The target was a DUF2767 family protein.

Target sequence: MTIHNIRNNRTEISLALGEAVLDIVQKGHELSRENLAQAMKTKAEKERDDERLLNYWKACNMLV

Starting minibinder sequence: SEARRRKHRGALRFIERVSAGRATEEEIRYILSLAEEVMDYLARYGETERDRRRLIRLGEIYAAAKTDPGHLSMHLLFLLRLLARALA

All structures and effects on binding here were computed rather than measured, and are plausible estimates at best.

## Variant 1: E60R

Binder E60, in helix 3, lay against target W57. Its substitution with arginine was strongly disfavored by the calculation, and the starting design remained the parent. No reliable complex was predicted. The reversed charge or longer side chain may have suited the surroundings of that tryptophan poorly.

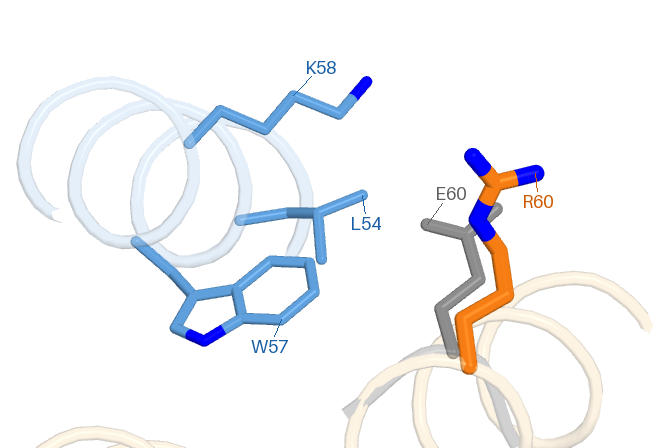
E60R laid onto the parent's pose, with the old side chain in gray, the new one in orange, and target L54, W57 and K58 in blue. Only one of the repeated predictions is pictured each time, with dashes for its possible hydrogen bonds; only those that persist from model to model count as bonds in the text.

## Variant 2: R85L

Leucine replaced binder R85, a helix 4 residue that hydrogen-bonded to the backbone of target E47. The modelled interaction became much weaker, and the binder could not be placed with confidence. A leucine side chain cannot form hydrogen bonds, so this target loop probably lost a polar partner it needed.

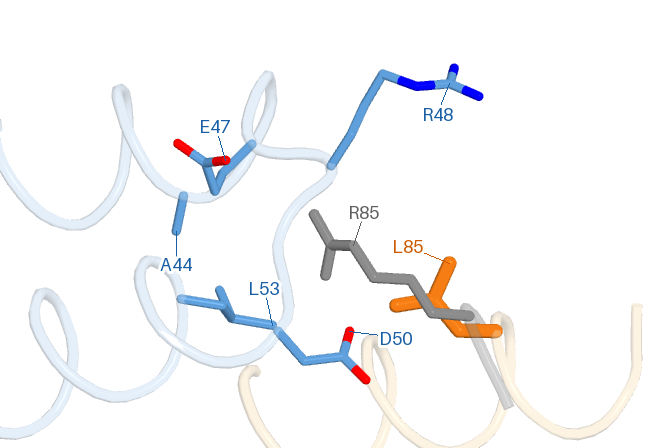
R85L superimposed on the parent's pose, near target E47, R48 and D50.

## Variant 3: H71Y

H71, in a binder loop, touched target V64 and was changed to tyrosine. This variant underperformed badly in silico, yielding no dependable binding geometry. The larger ring may have been hard to accommodate, although the histidine's modest contact did not explain so large an effect.

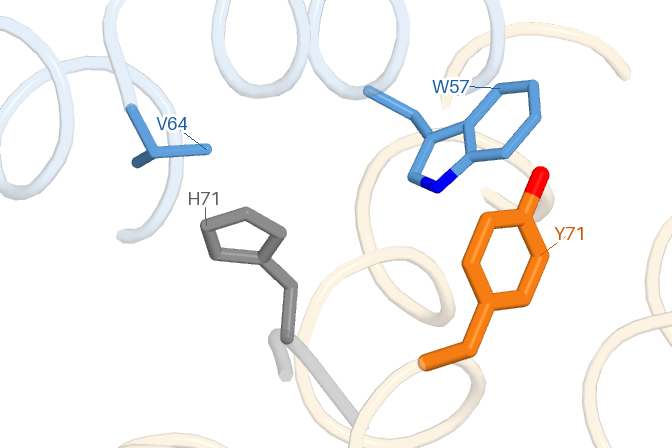
H71Y laid onto the parent's pose, beside target W57 and V64.

## Variant 4: R57W

In helix 3, binder R57 rested on target D50, E51 and L54 and formed a salt bridge with E51. Tryptophan here was computed to be favorable, and R57W became the parent.

The indole kept the same neighbors without the salt bridge, suggesting that covering this patch mattered more than pairing charges. Binder M74 gained contact with target K41, while binder R85 reached target L53 and hydrogen-bonded to the D49 backbone. Binder I61 and L82 lost their respective contacts with target L54 and D50.

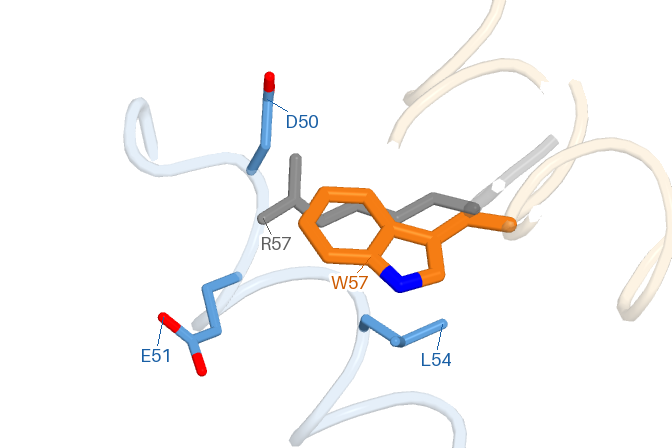
R57W with target D50, E51 and L54.

## Variant 5: I61Q

Binder I61, also in helix 3, leaned on target W57. With glutamine in its place, the design was far inferior by the score and had no trustworthy docked arrangement. A polar amide was probably a poor substitute for branched hydrocarbon against the target's indole.

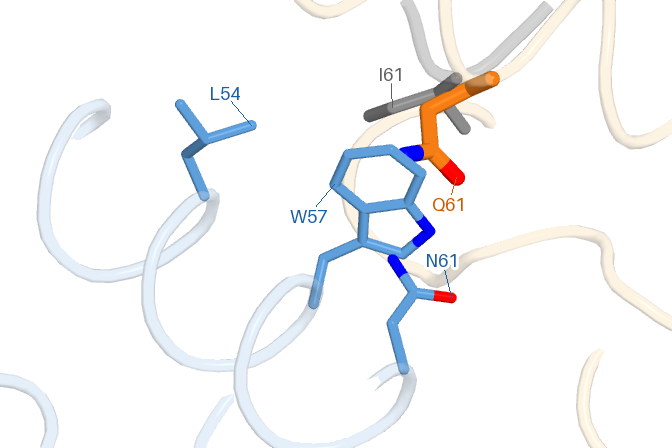
I61Q superimposed on the parent's pose, with target L54, W57 and N61.

## Variant 6: R81L

This substitution put leucine at binder R81, which lay along target A44, E45 and L53 from helix 4. The modelled interaction was essentially unchanged, and the parent was kept.

Leucine touched the same residues, so arginine may have contributed mainly through its hydrocarbon stem. Elsewhere, binder S19 gained a hydrogen bond to target E45, and binder F78 lost contact with target K41.

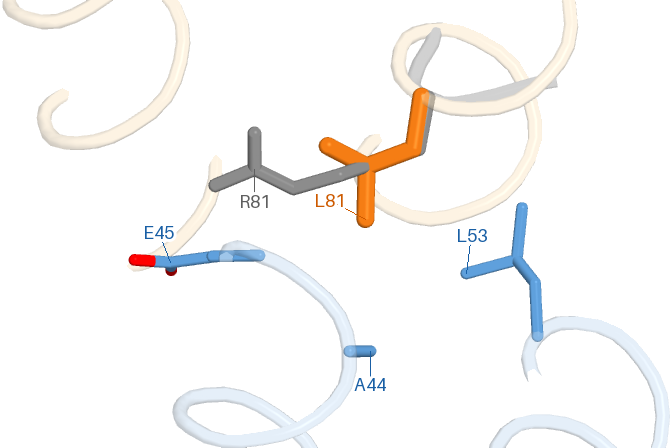
R81L with target A44, E45 and L53.

## Variant 7: R54T

Binder R54, in helix 3, formed a salt bridge with target D50. The calculation heavily disfavored threonine here and gave no convincing complex. Short and neutral, threonine could not reproduce the charge pair, which may have helped fix the binder's position.

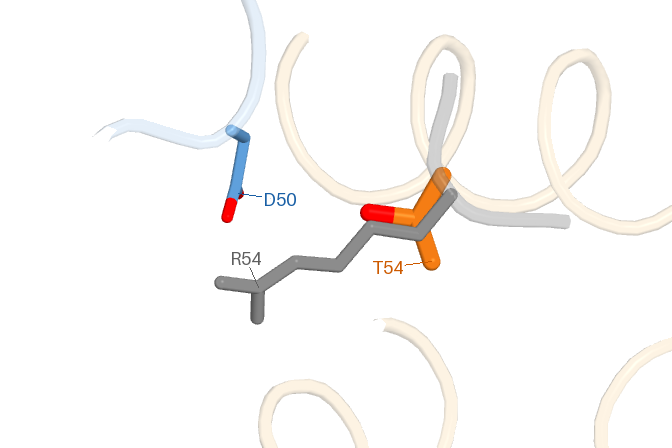
R54T beside target D50.

## Variant 8: F78E

From helix 4, binder F78 nestled among target K41, A44, L53, Y56, W57 and C60. Exchanging it for glutamate was computed to be highly unfavorable, and the binding mode became uncertain. Burying a carboxylate in this largely nonpolar pocket would be expected to carry a heavy cost in lost hydration.

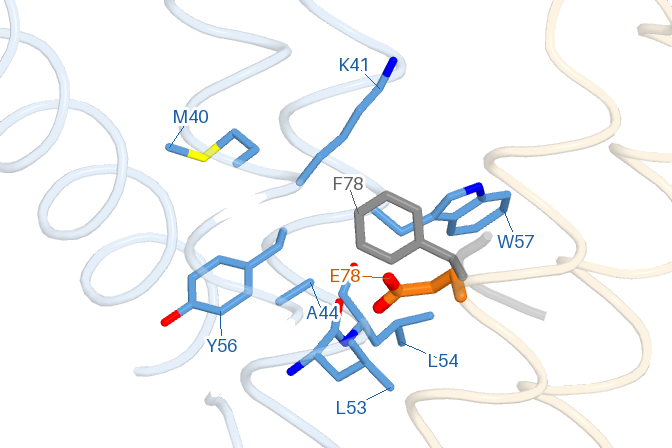
F78E laid onto the parent's pose, among target residues including A44, L53, Y56 and W57.

## Variant 9: F78H

Histidine next replaced binder F78 in the same pocket, beside target L53, Y56 and W57. It underperformed the parent by a wide margin in silico, again without a reliable placement. A flat ring alone was apparently insufficient when that ring was smaller and more polar.

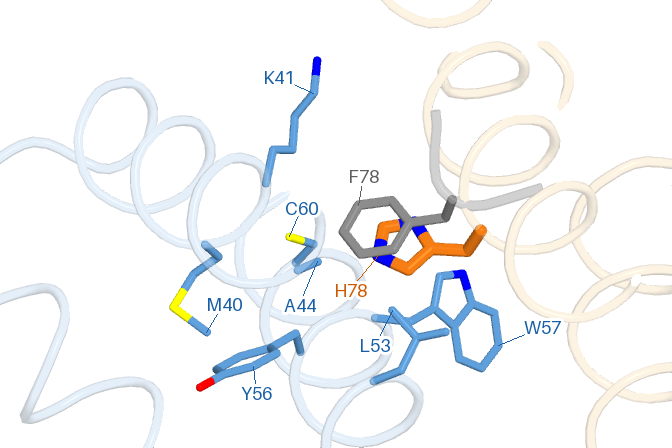
F78H with target M40, K41, A44, L53, Y56, W57 and C60.

## Variant 10: R85N

In the current parent, binder R85 hydrogen-bonded to the backbone of target E47, R48 and D49, touched R48, D50 and L53, and formed a salt bridge with D50. Asparagine was favored by the calculation, making R57W/R85N the parent.

Binder N85 retained the backbone bonds to target E47 and R48, still lay against R48, and hydrogen-bonded to D50. Binder S19 gained hydrogen bonds to target K41 and E45, as did binder R81 to the target A44 backbone, while binder M74 and F78 lost contact with target K41. Together with R85L, this suggested that the loop needed hydrogen bonding more than positive charge.

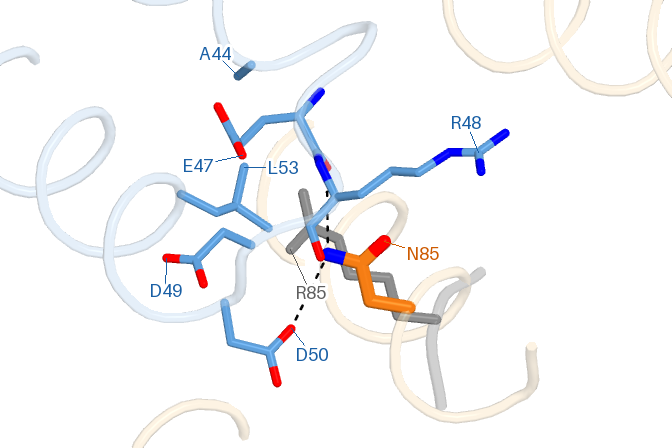
R85N with target A44, E47, R48, D49, D50 and L53.

## Variant 11: F78M

Binder F78, now touching target A44, L53, Y56, W57 and C60, was changed to methionine. The modelled interaction got weaker.

Methionine no longer reached target L53 or C60, and binder R81 traded its contacts with target A44 and E45 for K46. The flexible, nonpolar chain probably suited the pocket's chemistry but filled it less completely than a phenyl ring.

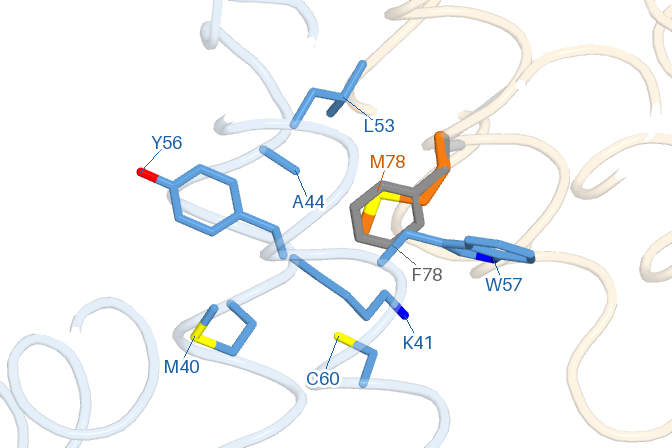
F78M among target residues including A44, L53, Y56, W57 and C60.

## Variant 12: S19A

Binder S19, in helix 1, made a backbone hydrogen bond with target K41 and both touched and hydrogen-bonded to target E45. Alanine was about equal by the score and was not carried forward.

It stayed against target E45 without either bond, while binder M74 regained target K41. Those peripheral hydrogen bonds seemed to add little, perhaps because water could replace them.

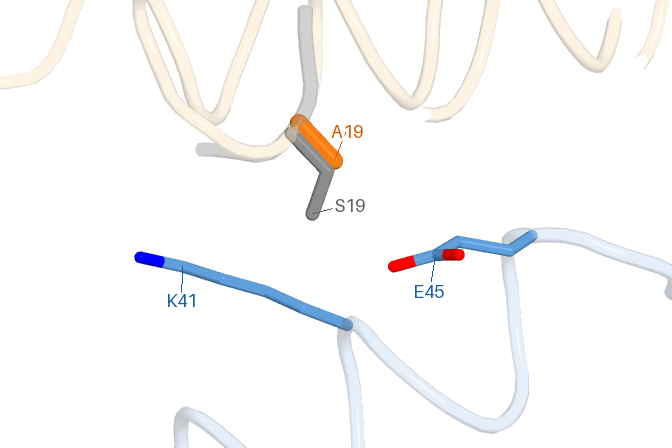
S19A with target K41 and E45.

## Variant 13: R53D

Aspartate replaced binder R53, a helix 3 residue with no persistent target contact. The change was computed to be roughly neutral, so the parent stood.

Aspartate likewise found no lasting partner, and binder N85 lost its bond to the target E47 backbone. Limited involvement at the interface probably made the charge reversal tolerable.

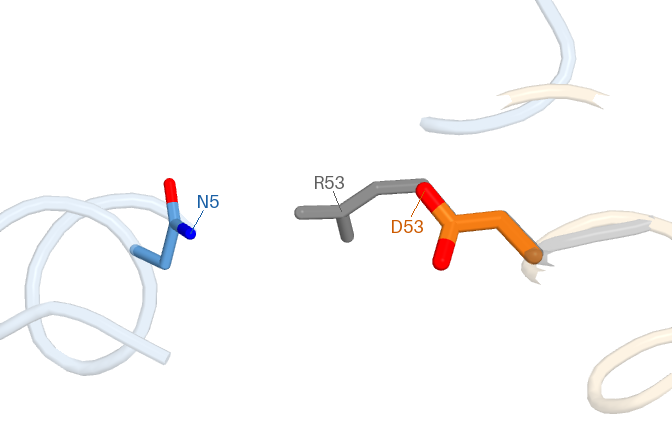
R53D with target N5.

## Variant 14: H75S

In helix 4, binder H75 both pressed against target W57 and hydrogen-bonded to it. Shortening it to serine made the modelled interaction far weaker.

Serine only grazed the tryptophan. The hydrogen bonds from binder S19 to target K41 and from binder R81 to target A44 disappeared, and R81 approached the similarly charged target R48. Serine was presumably too short to supply histidine's combination of surface contact and hydrogen bonding.

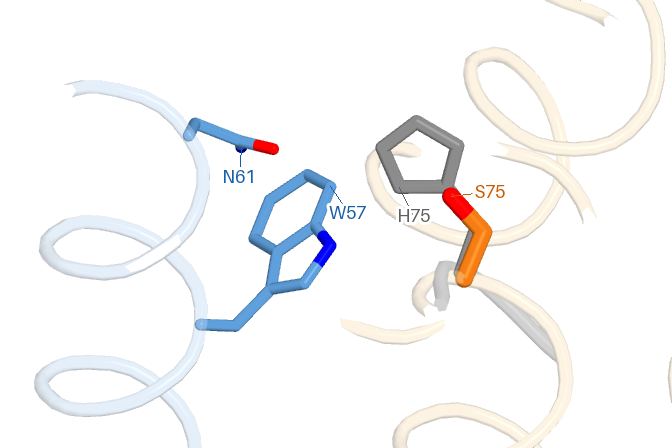
H75S with target W57 and N61.

## Variant 15: F78L

Leucine took the place of binder F78 among target A44, L53, Y56, W57 and C60. By the score, the result was markedly inferior.

Contacts with target Y56 and C60 were lost, along with the bond from binder R81 to the target A44 backbone. As with methionine, hydrophobicity alone seemed insufficient, and leucine's shorter, branched shape may have adapted less readily to the pocket.

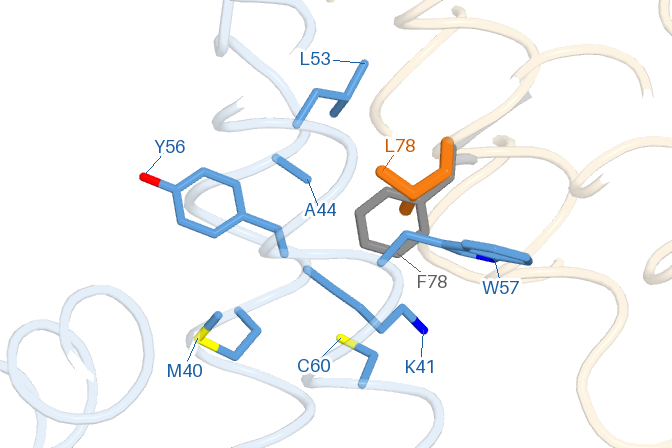
F78L among target residues including A44, L53, Y56, W57 and C60.

## Variant 16: G59R

Binder G59, in helix 3, had no consistent contact with the target and was changed to arginine. This variant outperformed the parent in silico and was retained.

The arginine made no lasting target contact either. Binder R81 gained contacts with target K46 and E47 but lost its bond to the A44 backbone, and binder S19 lost its bond to target K41. These shifts did not clearly explain the gain. Replacing glycine, which has a low helix propensity, may have steadied helix 3.

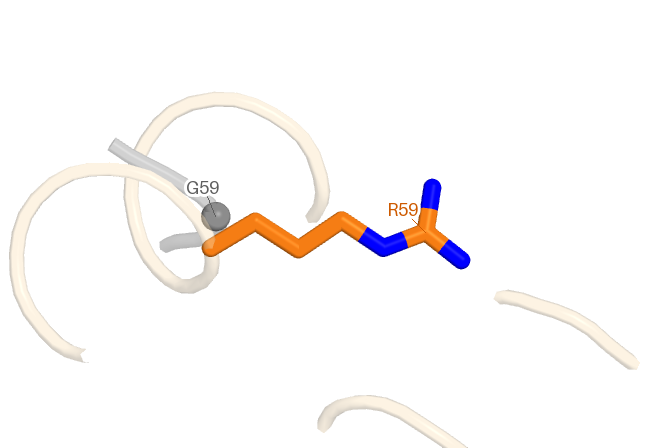
G59R, with no target residue near enough to be drawn.

## The final design and what the predictions favored

The best design was R57W/G59R/R85N, which was far superior to the start by the score and had a confidently predicted interface.

Final sequence: SEARRRKHRGALRFIERVSAGRATEEEIRYILSLAEEVMDYLARYGETERDRRRLIWLREIYAAAKTDPGHLSMHLLFLLRLLANALA

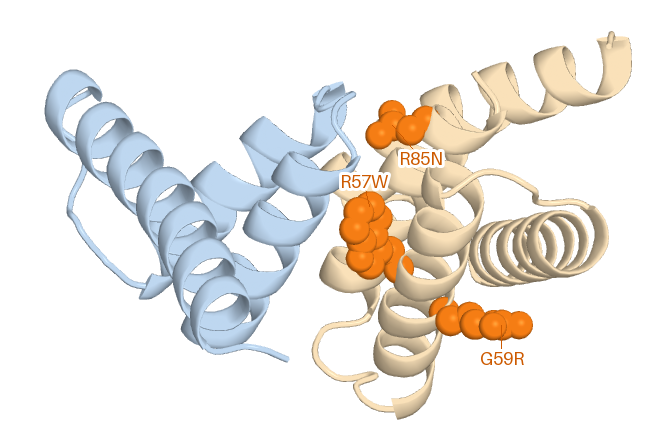
The final complex, with the target in pale blue, the binder in pale orange, and side chains that differ from the start as orange spheres.

Binder helices 3 and 4 carried most of the interface. The predictions favored phenylalanine at binder position 78, filling the pocket around target L53, Y56, W57 and C60, over every charged, polar or aliphatic replacement tried. Around target W57, they preferred binder E60 to a positive charge, nonpolar I61 to an amide, and hydrogen-bonding H75 to a short side chain. Beside target V64, binder H71 was preferred to the larger tyrosine.

Near target D50, the calculation favored a salt bridge from binder R54 and a broad aromatic surface at binder position 57. Binder position 85 did best with a compact hydrogen-bonding partner for the target loop, and poorly with leucine. Arginine was preferred to glycine at binder position 59, possibly for helix stability.

Binder positions 19, 53 and 81 each tolerated the one substitution tried, although R53 paired with target E51 in the final model. They looked the most open to variation, whereas the predictions argued against underfilling the phenylalanine pocket, disturbing the residues around target W57, or removing polar partners at binder positions 54 and 85.